Designing a minibinder for a Weissella isochorismatase-like protein

The target was an isochorismatase-like domain-containing protein from Weissella.

Target sequence: MWSADVLLVIDMQNGICRRGVADSLDLSNLMQRINTRVQSYHALDKPIIWIQHHDDDIRRHTFDWDFLPELMLNRTTDDIIEKNHPDSFYNTCLDARLQQVGAQHLEICGAQVEFCVDTTIKAAFDREYQLHMLPNMTTTWDNEYMNAKQTQKFYEKIWQNTFVSGLA

Starting minibinder: GEPDYAELARRLLDSIARQAEDAERVRDLVEERVFQYVMDDLEMAEGRLRRGFRAGGGRTISRFDYEMALADFEDAVELLAEALAAR

Predicted complex (target, then binder):
């Protein structure tokens, strides 16, 4: 069972992945895939860091801010790091926490492909972390130019060339 | 010298336990969602301290782990106090 040093789960929250009765790209299956990885890290006694985003639209202490209830977050073993910027490192303790646990290899998943996931990947790459991602471990919504699946595939192609291993 | 973070952390563990008991006693006076957030913060604070001591061989804890747990604890205290004051 392969794992990185840390599993980083970005913004898997009600207000980001759900809009009324609609789910973001493949959300039900994505949560199952994420939970499989979470269970692996728990079994290996390796750290998981959950990033929890807030802003004027996703306010702290609201349902939209809460993590998706289907996810297997364990508050006694896992870390939660809050942010209010697309970059999970910006004005957070993420870098300090990763250094404290001696992490060099990060496995990344979460939402949204073209926003917080992409920004965090590039910020982590610039900090010289070694990044890993399995295919189909992100979600997003349709936009004006591409549907969500096209956006996911487009960004996975960009990431695999320079930034992230595991996608090919 | 340096603060004794292990002693501070042990006192914080006691404070967390007392705050959880206090929150339970007033649970019916606040919204259930607020109570759940208070208990979540206390659970996180306790978890940080216990993991931090485990990393320190049961005798020491880092400044970082203590301060993160303290922040979670203070958020819980403030959240409950605000909810009670709004009554």

All the structures and binding outcomes described here were computed by a model, and none was measured.

The first variant carried D41E, in the binder's second helix, and was predicted to bind worse than the starting design. Asp41 had made no lasting contact with the target. The longer Glu41 formed a salt bridge with the target's Arg60 but also came close to its Glu82, and repulsion between the acids may have outweighed the new bridge. The starting design remained the parent, the best design so far and the basis for the next change.

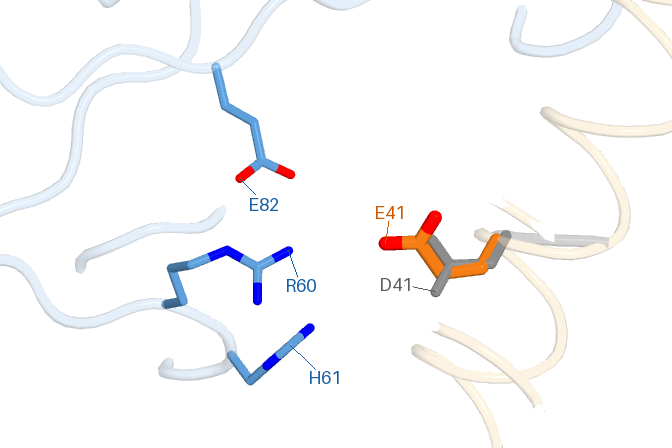
D41E near the target's Arg60, His61 and Glu82, with the old side chain in gray, the new one in orange and target residues in blue. Dashes in these pictures mark polar contacts in a single prediction; a bond that most other predictions lack is treated as absent in the text.

F64N, in the third helix, gave a predicted loss. Phe64 had rested against Cys93, Arg97 and Gln100 on a target helix, and with Asn64 the model could not place the binder reliably. A small polar amide was probably a poor substitute for the ring's nonpolar surface.

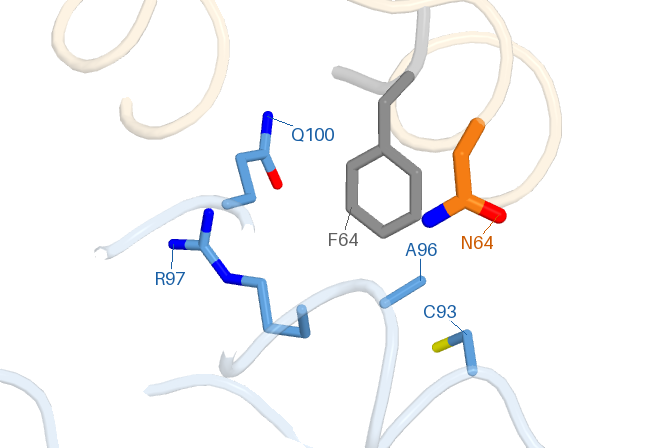
F64N beside the target's Cys93, Ala96, Arg97 and Gln100.

R51T, in the second helix, was expected to reduce affinity sharply. Arg51 had formed a salt bridge with the target's Asp79, hydrogen-bonded to the backbone of its Thr76 and leaned on its Thr77. The variant's position on the target was uncertain, but a short, uncharged threonine seemed unlikely to replace those interactions.

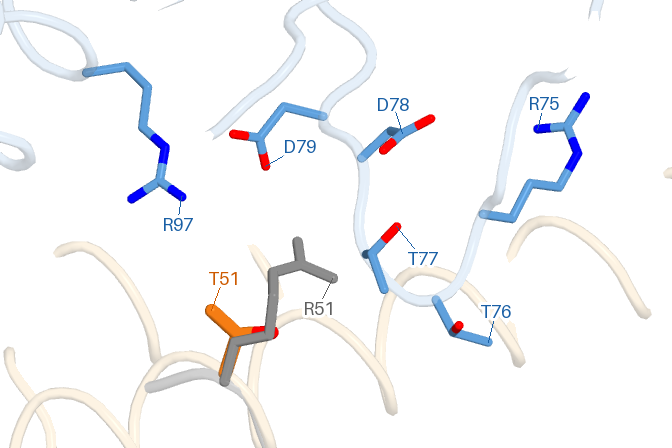
R51T laid onto the parent's pose, with the target's Arg75 through Asp79 and Arg97.

With E43R, also in the second helix, the design was predicted to bind worse. Glu43 had lain against Arg75 and Thr76 in a target loop. Arg43 still touched Arg75, but this put positive charges side by side, a likely reason for the loss.

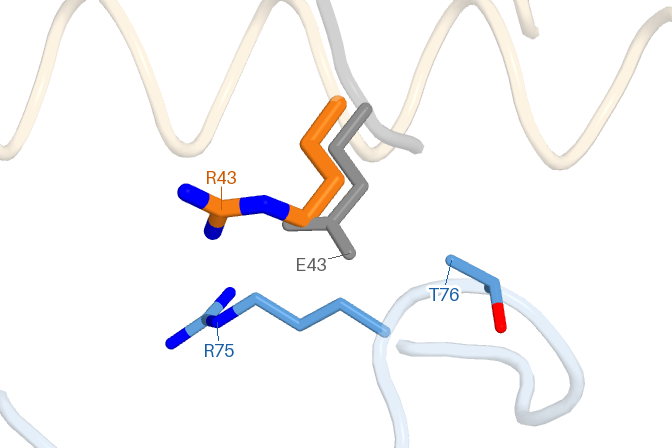
E43R next to the target's Arg75 and Thr76.

R48K, further along that helix, left predicted binding about the same. Arg48 had made a salt bridge to the target's Asp79 and a hydrogen bond to its Ile80 backbone. Lys48 only grazed Asp79, and the binder's Phe64 lost contact with the target's Cys93. The arginine's bonds apparently contributed less than their appearance suggested. Like other neutral changes, this one was not kept.

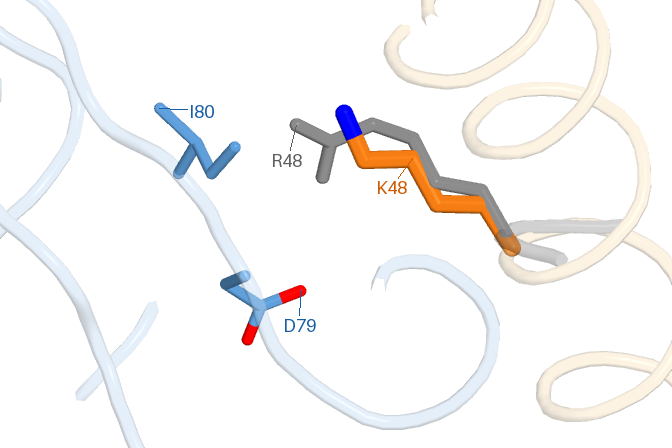
R48K with the target's Asp79 and Ile80.

At the same position, R48D brought a predicted loss. The model found no dependable binding arrangement, so the new contacts were unknown. Since lysine had given up the arginine's bonds at no clear cost, the likelier problem was a negative charge facing the target's Asp79.

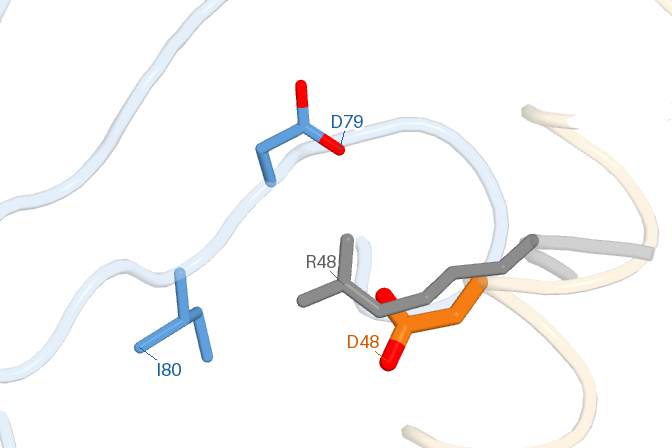
R48D with the target's Asp79 and Ile80.

D40R, another charge reversal in the second helix, was expected to reduce affinity. Asp40 had formed a salt bridge with the target's Arg75. Arg40 paired with the target's Asp66 instead, but stayed against the now like-charged Arg75. Other contacts shifted too: the binder's Asp41 gained a hydrogen bond to the target's His61, while its Glu43, Met44 and Arg51 lost contacts with the target's Arg75 or Thr76. Repulsion may have loosened the hold on that loop.

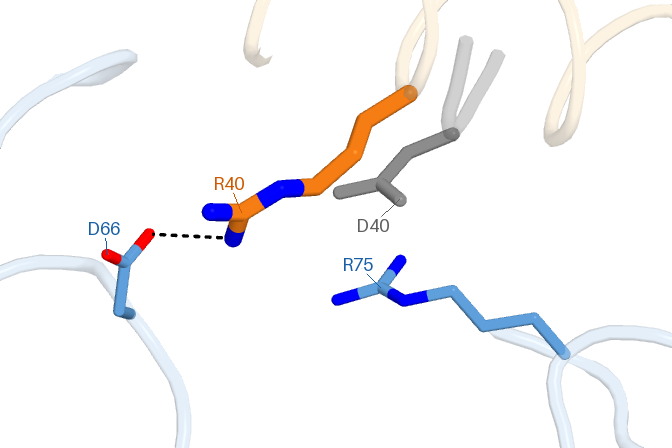
D40R with the target's Asp66 and Arg75.

F64L, in the third helix, produced a large predicted gain. Where Phe64 had touched the target's Cys93, Arg97 and Gln100, Leu64 settled against Ala96, Arg97 and Gln100. Leucine kept the position nonpolar, and its branched end may have fitted this helix surface better than a broad, flat ring. Elsewhere, the binder's Glu43 lost contact with the target's Thr76, and the binder's Asp75 came near the target's like-charged Glu82. This variant became the parent.

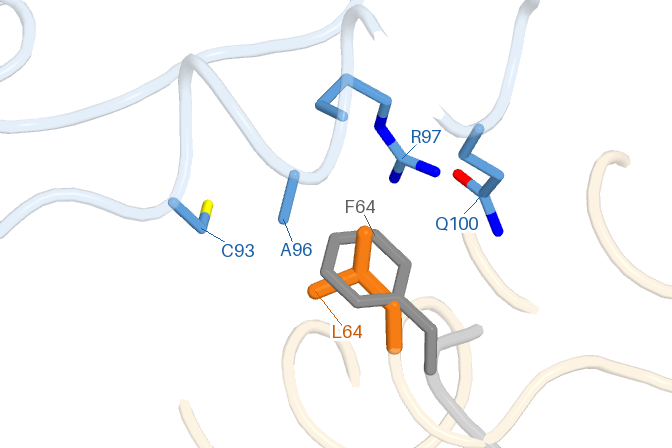
F64L beside the target's Cys93, Ala96, Arg97 and Gln100.

M44Q, in the second helix, made no clear difference to predicted binding. Met44 had nestled against the target's Arg75, Asp79 and Ile80. Gln44, of similar length, kept the Ile80 contact and hydrogen-bonded to Arg75, perhaps an even trade of packing for a polar bond. The parent kept its methionine.

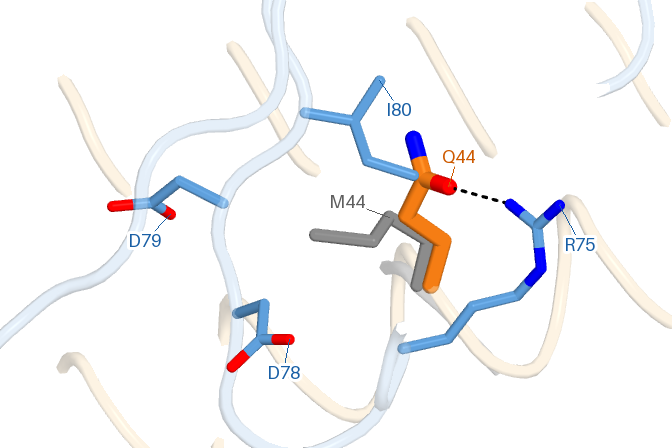
M44Q among the target's Arg75, Asp78, Asp79 and Ile80.

The E43I variant was predicted to bind better. Both Glu43 and Ile43 lay against the target's Arg75, so the contacts alone did not explain the gain. The glutamate had formed no salt bridge there, however, and a hydrophobic side chain may have been a better partner for the carbon chain of the arginine. The new parent carried both F64L and E43I.

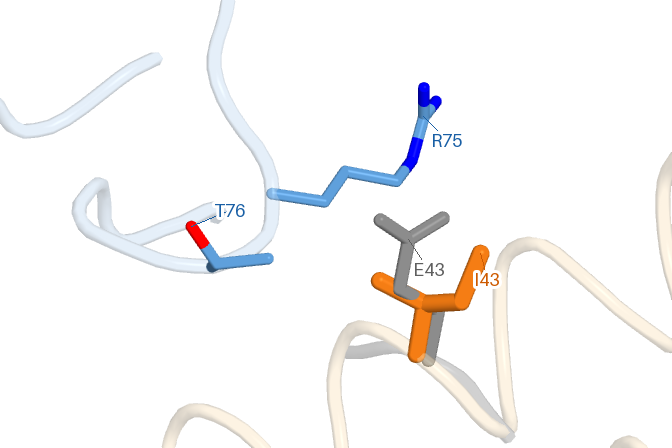
E43I next to the target's Arg75 and Thr76.

D41E was then tried on this parent and again gave a predicted loss. Asp41 had no persistent target contact, whereas Glu41 approached the target's Glu82, this time without a salt bridge to its Arg60. The binder's Arg33 also came away from the target's Phe63. The close approach of the acids in both backgrounds supported repulsion as the explanation.

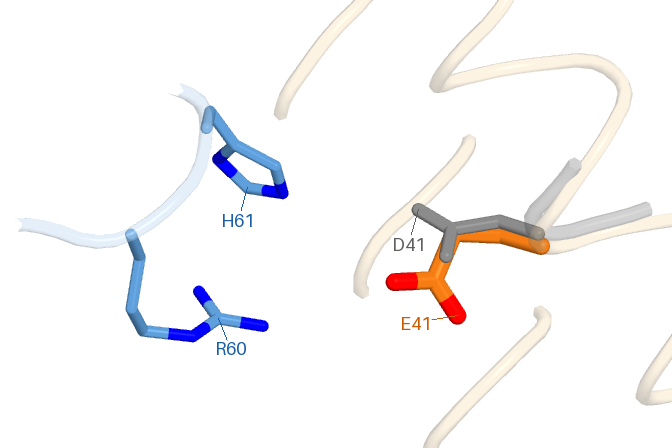
D41E near the target's Arg60 and His61.

T60E, in the binder loop leading into the third helix, was predicted to be neutral. Neither threonine nor glutamate made a stable contact with the target, so the added charge probably had nothing to act on.

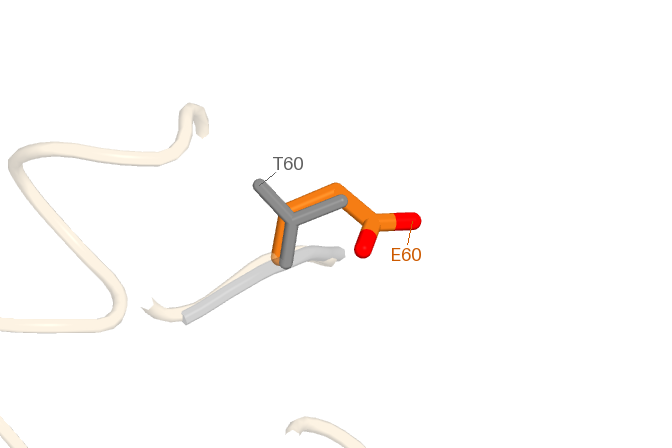
T60E, with no target residue close enough to be drawn.

After V34T, in the second helix, expected affinity was essentially unchanged. Threonine has much the same shape as valine with a hydroxyl in place of a methyl group, and neither engaged the target consistently. The binder's Leu64 picked up a contact with the target's Gln100, to no evident benefit.

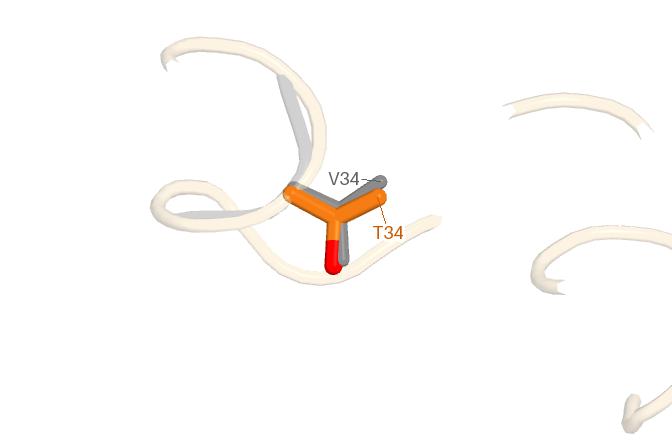
V34T, with no target residue near enough to show.

M68R, in the third helix, gave neither a predicted gain nor a loss. Met68 had touched the target's Cys93. Arg68 kept that contact and added a salt bridge to the target's Asp79 and a hydrogen bond to its Ile80 backbone. It also sat near the target's positive Arg97, which lost its contact with the binder's Leu64. These effects may have cancelled out, and Met68 stayed.

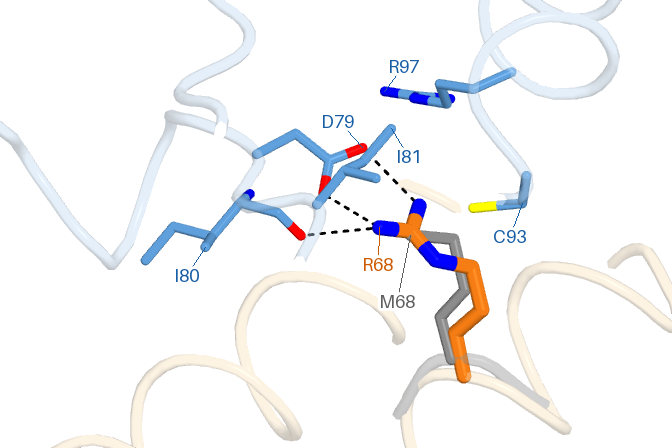
M68R among the target's Asp79, Ile80, Ile81, Cys93 and Arg97.

The L64V variant was predicted to bind far worse. In this parent, Leu64 sat against the target's Cys93, Ala96 and Arg97, whereas Val64 only brushed Ala96. Valine is also hydrophobic but is one carbon shorter, which suggested that the position needed reach as well as a nonpolar surface.

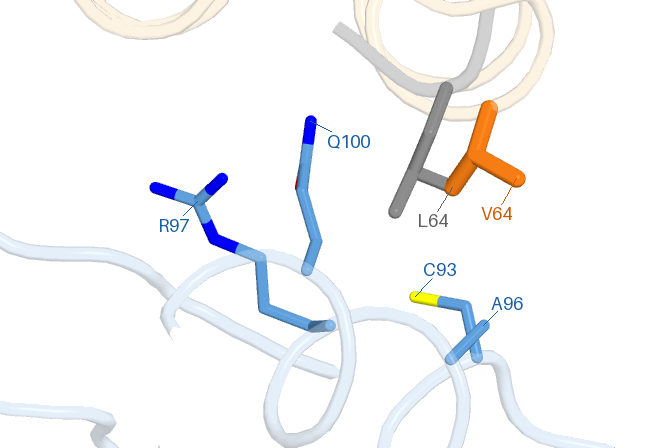
L64V beside the target's Cys93, Ala96, Arg97 and Gln100.

Y37H, in the second helix, was expected to leave affinity much as it was. Tyr37 had lain across the target's His61, Trp65 and Asp66, hydrogen-bonding to Asp66 and the Thr62 backbone. His37 kept the His61 contact and the bond to Asp66, and bonded to the backbone of His61 instead. A smaller ring able to form hydrogen bonds seemed to be enough, though the parent retained tyrosine.

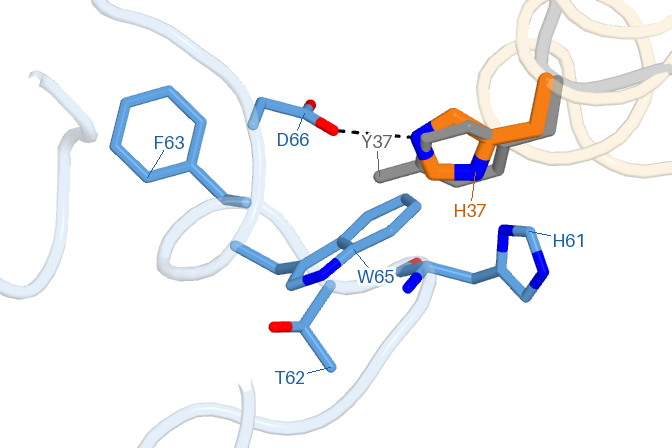
Y37H with the target's His61, Thr62, Phe63, Trp65 and Asp66.

With R48S, predicted binding stayed about level. Ser48 made no lasting target contact, giving up the arginine's bonds to the target's Asp79 and Ile80. Arg48 had also been close to the target's Arg97 in this parent, so relief from repulsion may have offset those losses. Together with the lysine and aspartate variants, this suggested that the position could do without a positive charge but was hurt by a negative one.

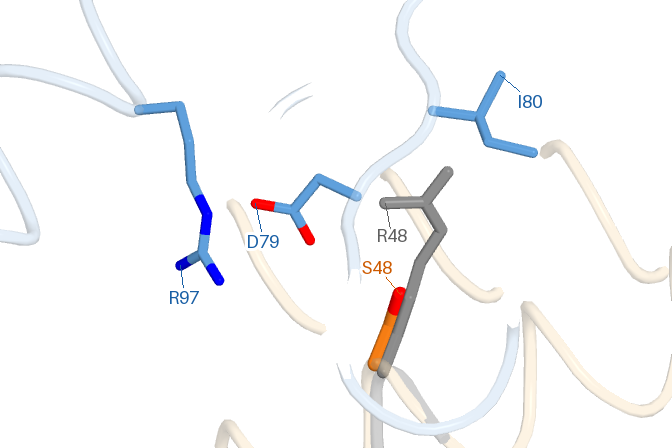
R48S with the target's Asp79, Ile80 and Arg97.

R51Y led to a large predicted loss. In the parent, Arg51 hydrogen-bonded to the backbone of the target's Thr76, Thr77 and Asp78 and formed a salt bridge with its Asp79. Tyr51 did none of this and lay against the target's Arg97 instead. With both a small threonine and a bulky tyrosine faring badly, the site appeared to depend on arginine's mix of length, charge and hydrogen-bond donors.

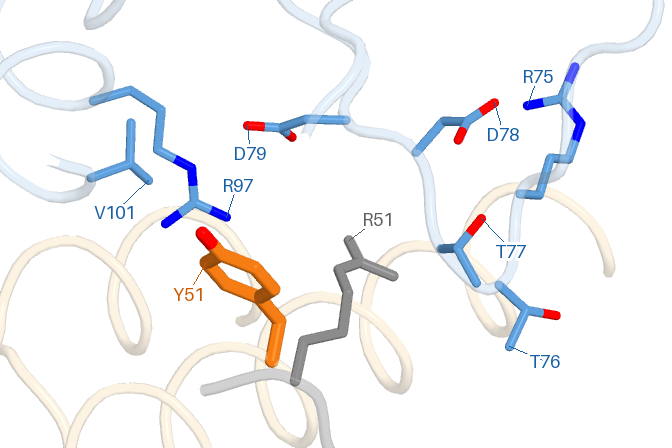
R51Y with the target's Arg75 through Asp79, Arg97 and Val101.

The best design overall carried E43I and F64L. It was predicted to bind far better than the starting design, and its interface was modelled with confidence.

Final minibinder: GEPDYAELARRLLDSIARQAEDAERVRDLVEERVFQYVMDDLIMAEGRLRRGFRAGGGRTISRLDYEMALADFEDAVELLAEALAAR

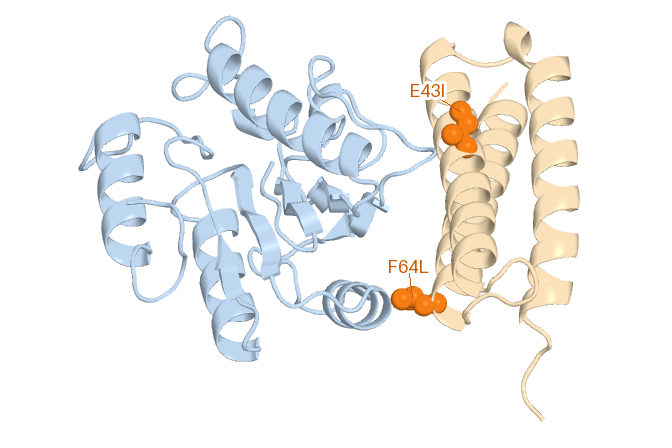
The whole final complex, with the target in pale blue, the binder in pale orange and the changed side chains, Ile43 and Leu64, as orange spheres.

The predictions favored a binder that held this target with its second and third helices, and they were most sensitive at binder positions 51 and 64. At 51 they favored arginine, which could bond to the backbone of the target's Thr76 to Asp78 loop while pairing with its Asp79. At 64 they favored a nonpolar side chain long enough to reach the target helix around Ala96 and Arg97. Leucine did much better than phenylalanine or valine, and asparagine did worse than phenylalanine. Around the target's Arg75, the preferred pairing was aspartate at binder position 40 for the charge and isoleucine at 43 for packing.

Other binder positions were more forgiving in the models. Tyrosine or histidine served at 37, methionine or glutamine at 44, arginine, lysine or serine at 48, and methionine or arginine at 68, while the changes at 34 and 60, which lacked target contacts, did little. The substitutions to avoid, besides those at 51 and 64 that lost the favored fit, were ones likely to bring like charges together: arginine at 40 or 43 beside the target's Arg75, glutamate at 41 near its Glu82, and aspartate at 48 facing its Asp79. A new salt bridge brought no predicted gain when the same side chain also landed next to a like charge.